# Shaping a minibinder for a DUF2314 protein

The target is a DUF2314 domain-containing protein from Betaproteobacteria, possibly represented here by just one domain.

Target sequence: MKLSAVLALLLLTATANAQIGDRVVMAKDESPVMAAAIAKAQGSLDTFLATYAKPPAGADMFRLKVKITDENGSEHMWVMPFKQTKTGFTGTISNDPQIVESVENGEEITFKRADISDWGYVQNGKQKGSYTVCALFTTMPANVVKQYREQHGFEC

The site includes two stretches of target strand, Arg23 to Lys28 and Gly73 to His76, along with a loop around Ile99 and a helix around Leu136. The binder is an 86-residue minibinder of helices and strands.

Starting binder sequence: MLDLRGITFREAVRLIRDYFSSLSEEEREELLEALREAGFEVSPPFVAPDGETRVAIRDGRKPGKPRIDQEVDVEADSKDSTYYRI

Predicted complex (target, then binder):
């Protein structure tokens, strides 16, 4: 019976292209480590936006992480490029969703400051911000974390 | 035997997230083998450093593209989990 029920649920398909960040990692929002990371990102968001307005030499990949929630769950997605508007933000989903169905890679979305959970950019091969990524590393095997540090410039 | 050929990566992730915990040990092995036969690379269940039990999955059917490692919470409350892009 249980395997038959599994078969009945195989009806939905989606196509997508991976972009920024090759990996989606599960974490519960109530985790103290993740909550602290989100708070740090939100508390420094204005500094990030000022940096984006006048990018330093060698800086690239300016992005926001946005919480998307639908009937299939919640997923924090990178958004790049983006712009601030009078009432919030607009930007382009730049990853393939792994859970939610309400958005797709490449779709332009509108969102509020309160939906932003992280920010990041790369300067001279080193990651800046991305505090939620550092929180995720605490849930991952050490050899995988080492690979991300070496290949993608994370310093946490 | 369960035939999962043709399912999407997103469907495979949700299948594990939503049903793995309700399966017997034998049914779990059958599911993971069916996923492997469908072209996914899946780990046995493991305990992550935060104490949660997870299964890692990659879509092995798309050579030449960056492969996405997905860890899927497989405990009874796994449907309440939130997912974060690295």
């Amino acid at each position: 019976m249980k395997l038959s029920a599994v078969l009945a649920l195989l009806l939905l398909t989606a196509t997508a292209n991976a972009q920024i960040g090759d990996r989606v990692v599960m974490a519960k929002d109530e985790s103290p480590v993740m909550a602290a990371a989100i708070a740090k990102a939100q508390g420094s968001l204005d500094t990030f936006l000022a940096t984006y307005a006048k990018p330093p030499a060698g800086a690239d990949m300016f992005r926001l992480k946005v919480k998307i929630t639908d009937e299939n769950g919640s997923e924090h997605m990178w958004v790049m490029p983006f712009k601030q508007t009078k009432t919030g933000f607009t930007g382009t989903i730049s990853n393939d969703p792994q859970i939610v169905e309400s958005v797709e890679n490449g779709e332009e979305i509108t969102f509020k400051r309160a939906d932003i959970s992280d920010w990041g950019y790369v300067q001279n091969g080193k990651q800046k911000g991305s505090y939620t990524v550092c929180a995720l590393f605490t849930t991952m095997p050490a050899n995988v974390v080492k690979q991300y540090r070496e290949q993608h410039g994370f310093e946490c | 035997m369960l035939d999962l050929r043709g399912i999407t990566f997103r469907e495979a992730v949700r299948l594990i997230r939503d049903y793995f915990s309700s399966l017997s040990e034998e049914e779990r092995e059958e599911l993971l083998e069916a996923l492997r036969e469908a072209g996914f690379e899946v780990s046995p269940p493991f305990v992550a450093p935060d104490g949660e039990t997870r299964v890692a999955i990659r879509d092995g059917r798309k050579p030449g593209k960056p492969r996405i490692d997905q860890e899927v919470d497989v405990e009874a409350d796994s449907k309440d989990s939130t997912y974060y892009r690295i």

Every structure and effect on binding here is a prediction model's presumably reasonable guess, and none is measured. Each variant is made from the template, the best design so far, and compared with it.

## The binder's first helix and nearby loops

Q: What follows from two conservative loop mutations, Thr8Ser and Asp50Glu?

A: Predicted affinity decreases. Thr8 has no lasting contact in the template, while Asp50 rests against target Thr139. The variant cannot be placed reliably, and these sparse contacts do not explain why.

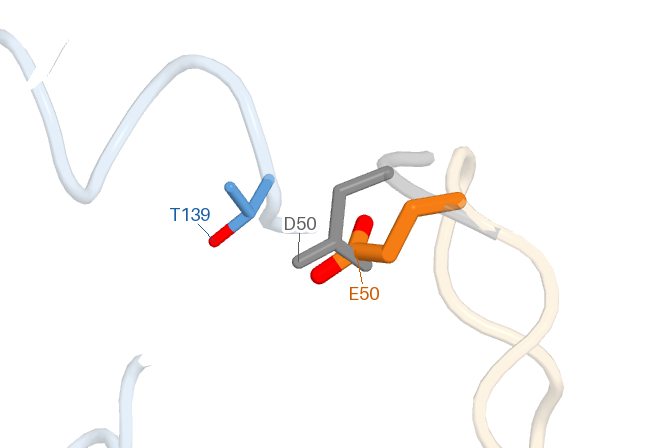
Asp50Glu beside target Thr139, with the old side chain in gray, the new one in orange and target residues in blue. Each close-up shows one of several predicted models, with close polar atoms joined by dashes; the description keeps to bonds found in a majority of the models.

Q: How does the first helix respond to Phe9His with Glu11Trp?

A: The variant is predicted to bind more weakly. Phe9 lies against target Gln98, whereas Glu11 has no regular partner. A more polar ring at 9 or extra bulk at 11 could be responsible, but the new binding mode is uncertain.

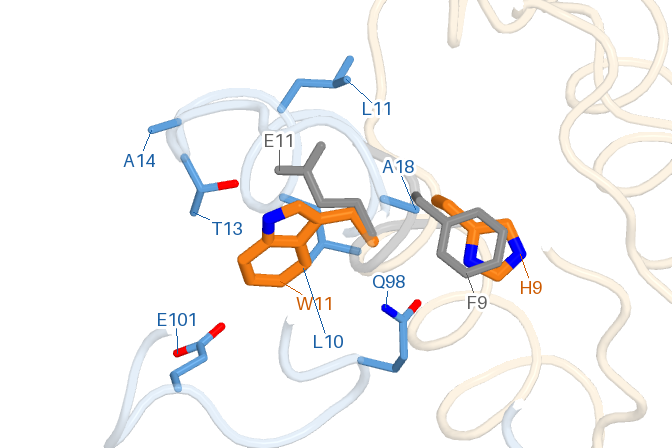
Phe9His and Glu11Trp, with target residues including Leu11, Gln98 and Glu101.

## The pairing strands and their surroundings

Q: Suppose Tyr83Arg puts a charge in the binder's fifth strand?

A: This is predicted to impair binding. Tyr83 nestles against target Val24, Met26 and Ile99 while its backbone pairs with target Ser74 and His76. Arginine probably suits that greasy patch poorly, and no convincing complex emerges.

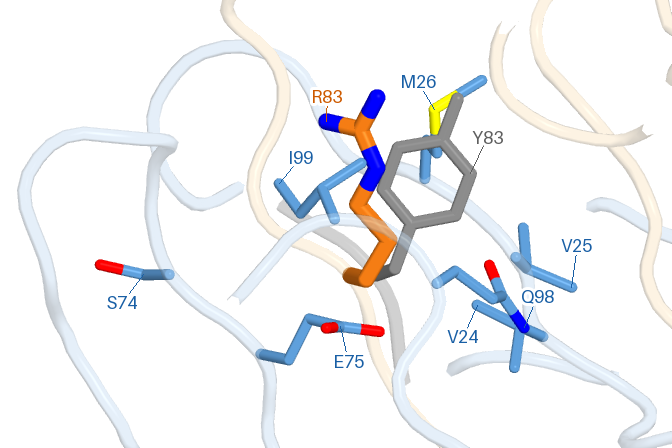
Tyr83Arg among target Val24, Met26 and Ile99.

Q: And Gln70Lys, in the fourth strand?

A: Weaker binding is predicted. Gln70 touches target Val24 and hydrogen-bonds to its backbone. A charge may be hard to accommodate there, although the lysine's placement is too doubtful to tell.

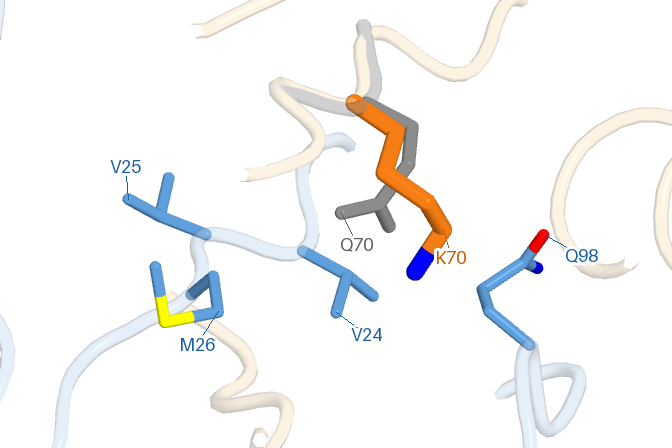
Gln70Lys laid onto the template's pose, near target Val24, Met26 and Gln98.

Q: What if Glu71Lys in that strand accompanies Ile86Glu at the binder's C terminus?

A: Predicted affinity falls, with no dependable pose. Glu71 forms a salt bridge with target Arg23, which lysine could repel. Ile86 sits among target Val25, Val133, Met140, Tyr148 and Phe154, where burying a carboxylate is probably costly. Either mutation could account for the result.

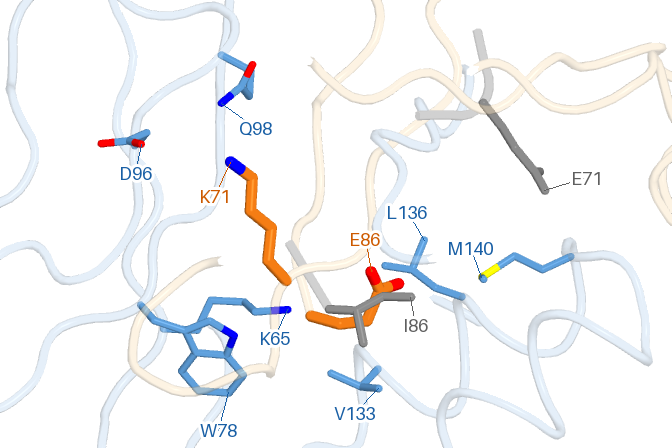
Ile86Glu and Glu71Lys, with target residues including Trp78, Val133 and Met140.

Q: What does removing one hydroxyl, through Tyr83Phe, do?

A: Predicted affinity increases, and this variant becomes the template. Phe83 keeps the backbone pairing and hydrophobic neighbors, and adds contact with target Glu75. A wholly nonpolar ring may fit this patch better. The pose also shifts: binder Arg17 reaches target Met26, while Gln70 loses its hydrogen bond and binder Asp73 its salt bridge to target Lys28.

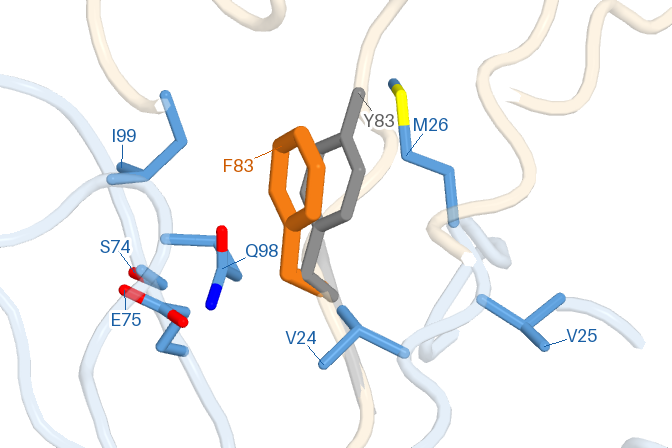
Tyr83Phe with target Val24, Met26, Glu75 and Ile99.

Q: How do Ile68Tyr, in a loop, and Thr82Ser, in the fifth strand, fare together?

A: The variant is predicted to bind much more tightly, and both mutations are kept. Ile68 has no stable contact, and Tyr68 only grazes target Asp22. Ser82 preserves threonine's backbone pairing with target Ala27 and adds a hydrogen bond to target Asp29. Binder Ser78 and Ser81 also gain hydrogen bonds to target Lys28. This polar network may explain the gain, though neither mutation is tested alone.

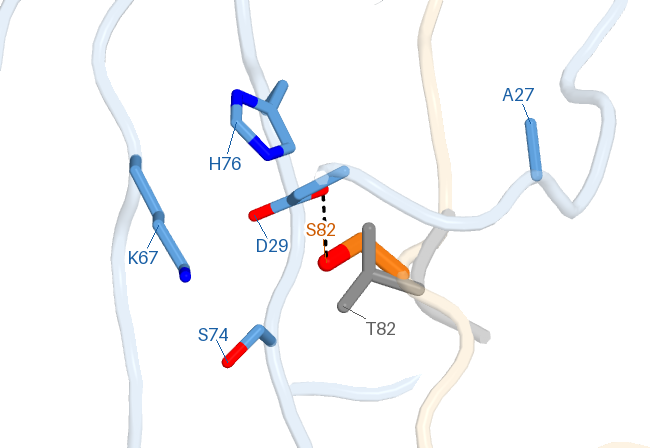
Thr82Ser near target Ala27, Asp29 and Ser74.

Q: What happens when Asp50Glu returns alongside Glu71Pro?

A: Predicted affinity drops sharply, and the complex is poorly defined. In this template, Glu71 both bridges to target Arg23 and pairs with the backbone of target Val24. Proline lacks the charge and the backbone NH, so it plausibly disrupts the strand. Asp50Glu, beside target Thr139, may contribute.

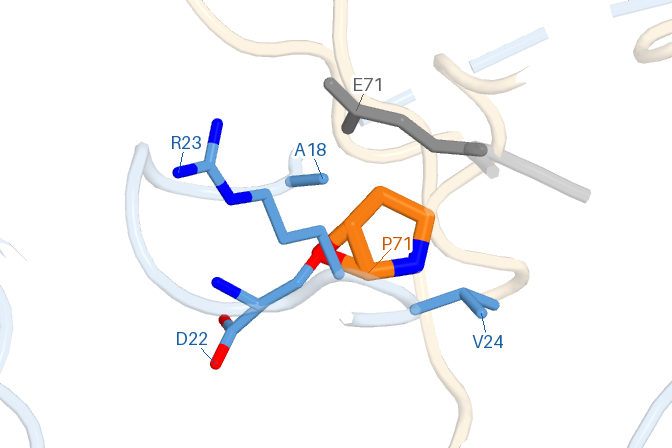
Glu71Pro near target Asp22, Arg23 and Val24.

Q: What about Phe9Ser in the first helix with Pro49Met in a loop?

A: Much weaker binding is predicted, with no trustworthy arrangement of the chains. Phe9 now only brushes target Gln98, while Pro49 leans on target Thr139 and Met140. Losing proline's rigidity may loosen that loop, but the two effects cannot be separated.

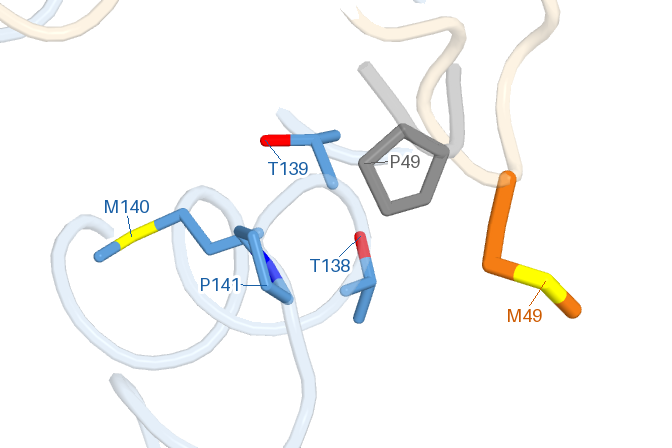
Pro49Met beside target Thr138, Thr139, Met140 and Pro141.

Q: Suppose the fourth strand turns more hydrophobic, through Gln70Val and Glu71Phe?

A: Predicted affinity increases greatly, giving a new template. Val70 touches target Gln98, as the glutamine does by this stage. Phe71 gives up the salt bridge but lies against target Leu12, Arg23 and Val25, and its backbone pairs with target Met26 as well as Val24. Binder Val13 also gains contact with target Ile99. Both new residues favor strands, so better pairing and nonpolar burial may together outweigh the lost charge pair.

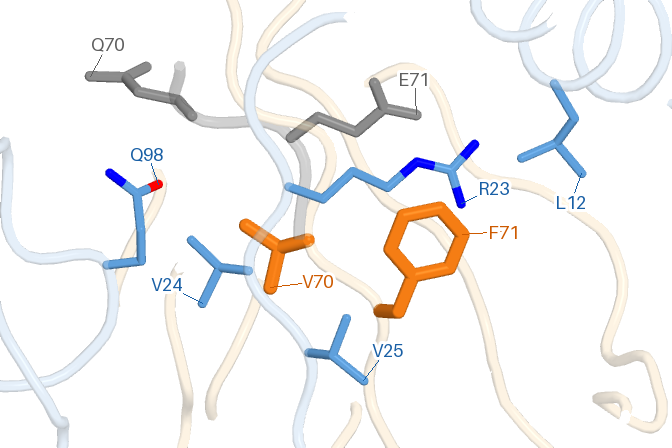
Gln70Val and Glu71Phe with target Leu12, Arg23, Val25 and Gln98, the old binder laid onto the new pose.

Q: How does the fifth strand take Ser81Asn with Phe83Arg?

A: The pair is predicted to impair binding severely, leaving the binder without a clear position. Ser81 and Phe83 both contact target Met26 in the template. The result echoes Tyr83Arg, suggesting again that this hydrophobic patch disfavors a charge, though Asn81 may share the blame.

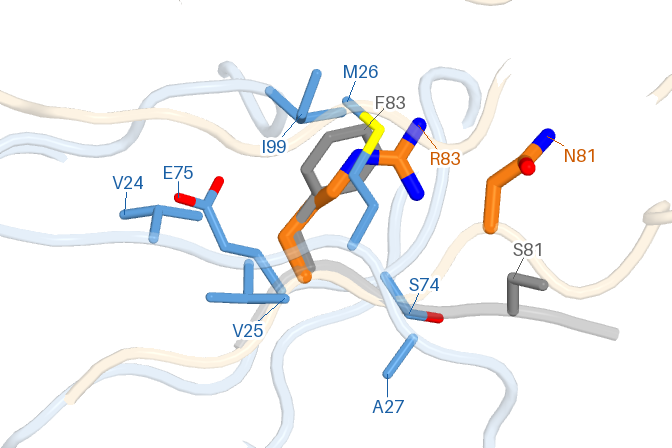
Ser81Asn and Phe83Arg near target Val24, Met26, Ala27 and Ile99.

Q: What comes of one mutation in each pairing strand, Phe71Asp and Ser82His?

A: The variant is predicted to bind more weakly. Asp71 restores the salt bridge to target Arg23 and keeps the backbone pairing, but loses target Leu12. His82 hydrogen-bonds to target Asp29 and His76, while binder Tyr84 loses its own bond to that aspartate. The added polar contacts apparently do not repay these losses.

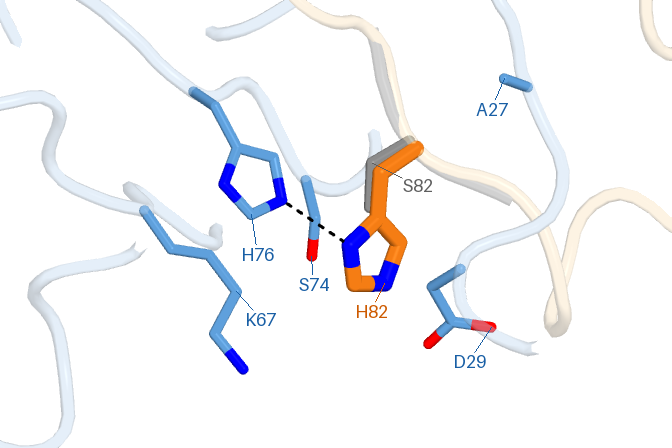
Ser82His among target Asp29, Ser74 and His76.

## The binder's arginines across the interface

Q: What is the effect of Arg58Glu in the third strand with Asp80Glu in a loop?

A: Predicted affinity is about the same, and the template stays. Position 58 loses its contact with target Leu11, which seems to matter little. Position 80 bonds to target Asp29 through its backbone, something either side chain allows.

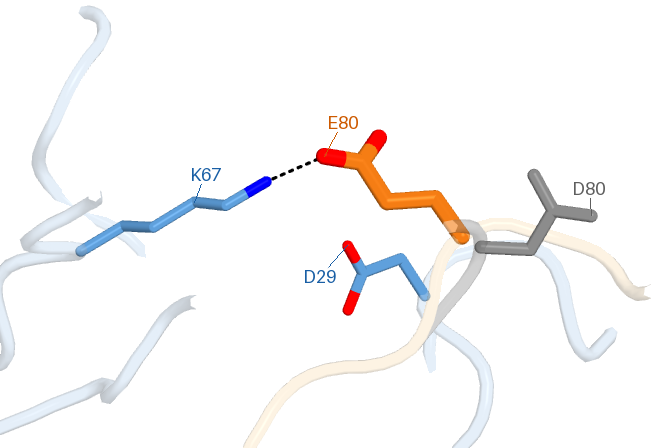
Asp80Glu with target Asp29 and Lys67.

Q: And a charge reversal in the first helix, Arg14Glu?

A: Predicted binding is essentially unchanged, so the mutation is not kept. Arg14 makes a salt bridge with target Glu101 and a hydrogen bond to the backbone of target Ile99. Glu14 loses both and merely skims target Asn72 and Ile99. Competition from water may leave such bonds with little net value.

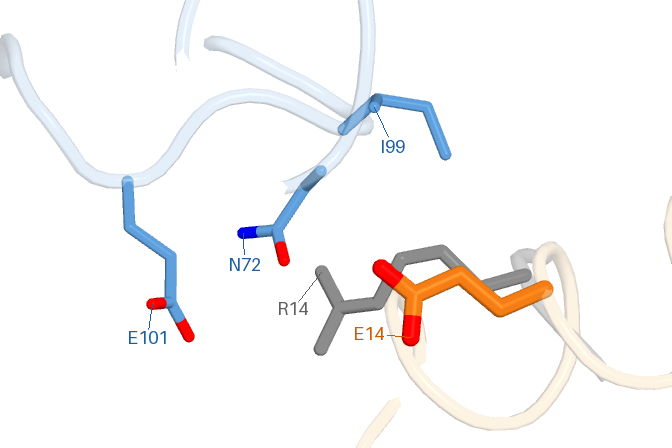
Arg14Glu near target Asn72, Ile99 and Glu101.

Q: Where do Asp73Tyr and Arg85Lys, in the fourth and fifth strands, lead?

A: Predicted affinity decreases steeply. Asp73 rests on target Met26, which Tyr73 hardly reaches. Lys85 gains a salt bridge to target Glu75, but lacks arginine's contact with target Trp78 and its hydrogen bond to target Asn95. Poorer packing at either position could be the cause.

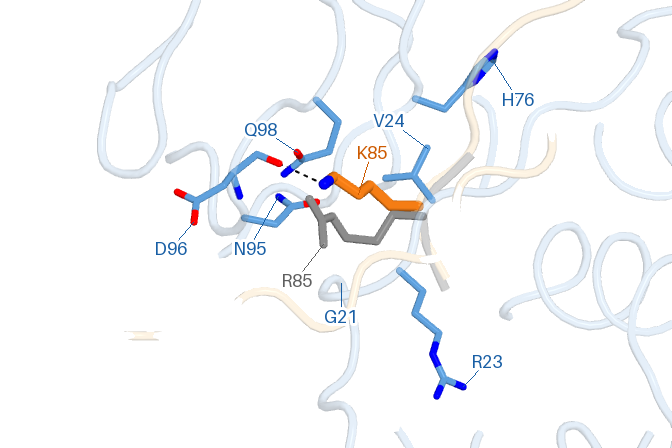
Arg85Lys with target Val24, His76, Asn95 and Asp96.

Q: What if the third and fourth strands each take a tyrosine, through Arg54Tyr and Val70Tyr?

A: This is predicted to impair binding. Tyr54 keeps the hydrogen bond to the backbone of target Met26 but loses target Val25 and Thr139. Tyr70 adds hydrogen bonds to target Glu75 and the Gln98 backbone, while binder Asp50 loses its backbone bond to target Thr138. These mixed changes offer no clear explanation.

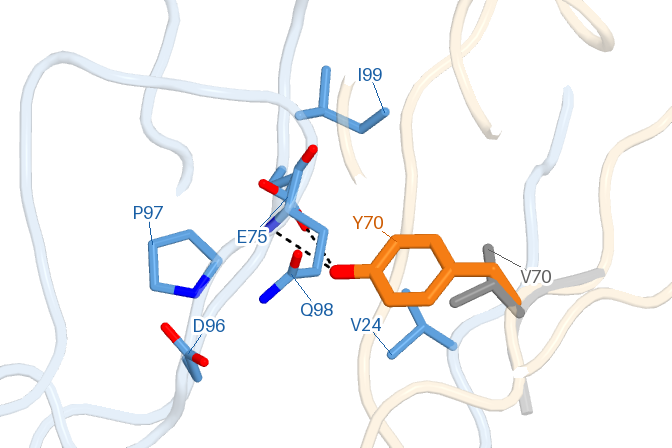
Val70Tyr near target Val24, Glu75 and Gln98.

Q: How does Arg54Asn fare with Phe83Leu?

A: The variant is predicted to bind far more weakly. Asn54 retains only a glancing contact with target Thr139. Leu83 keeps the backbone pairing and picks up target Gln98, but no longer reaches target Val24. Leucine may fill the patch less well than a ring, though the mutation at 54 confounds the comparison.

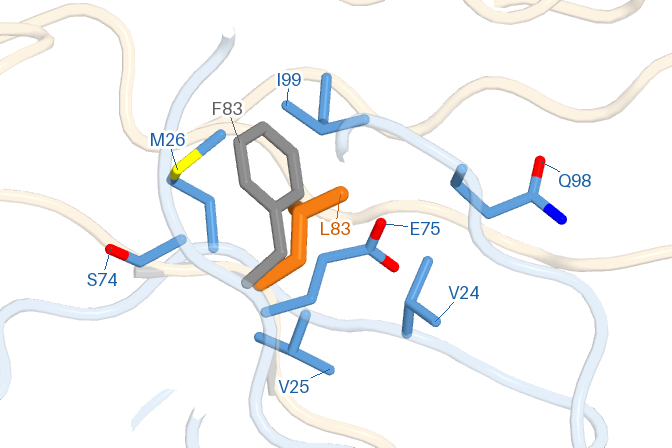
Phe83Leu among target Val24, Met26, Gln98 and Ile99.

Q: Suppose two arginines become nonpolar, through Arg54Leu and Arg85Met?

A: Predicted affinity holds roughly level, and the template is retained. Leu54 has no persistent contact, so the arginine there appears dispensable. Met85 loses hydrogen bonds to target Asn95 and Asp96 but still lies against target Trp78 and Asn95, suggesting that packing matters more than charge. New contacts from binder Tyr68 to target Asn95 and Asp96 may also compensate.

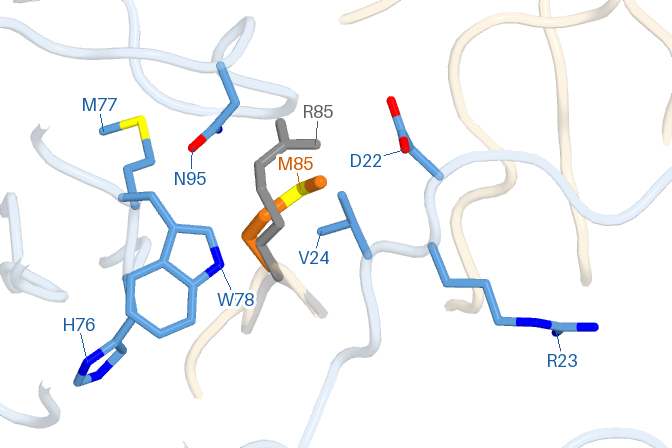
Arg85Met with target Asp22, His76, Trp78 and Asn95.

## The whole interface

The best design carries Ile68Tyr, Gln70Val, Glu71Phe, Thr82Ser and Tyr83Phe. It is predicted to bind far more tightly than the start, with a confidently modelled interface.

Final binder sequence: MLDLRGITFREAVRLIRDYFSSLSEEEREELLEALREAGFEVSPPFVAPDGETRVAIRDGRKPGKPRYDVFVDVEADSKDSSFYRI

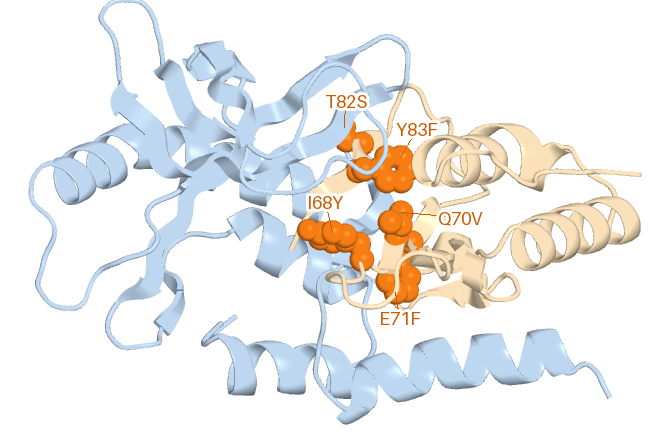
The final complex, with the target in pale blue, the binder in pale orange and side chains that differ from the start as orange spheres.

The predictions favor a binder whose positions 69 to 71 and 82 to 86 pair with the target's backbone and cover the nonpolar surface alongside it. The clearest preference is for phenylalanine at 83, against target Val24, Met26 and Ile99. Paired mutations suggest a compact nonpolar residue at 70, an aromatic ring at 71 and a small hydrogen-bonding residue at 82, accompanied by tyrosine at 68. They also support keeping proline at 49, a hydrophobic residue at 86 and a side chain at 85 that reaches target Trp78.

The binder's arginines at 14, 54 and 58 appear replaceable, although not every substitute at 54 is shown to be harmless. The predictions disfavor positive charge at 70 or 83 and, less certainly, proline at 71, negative charge at 86 and trading nonpolar packing for a salt bridge.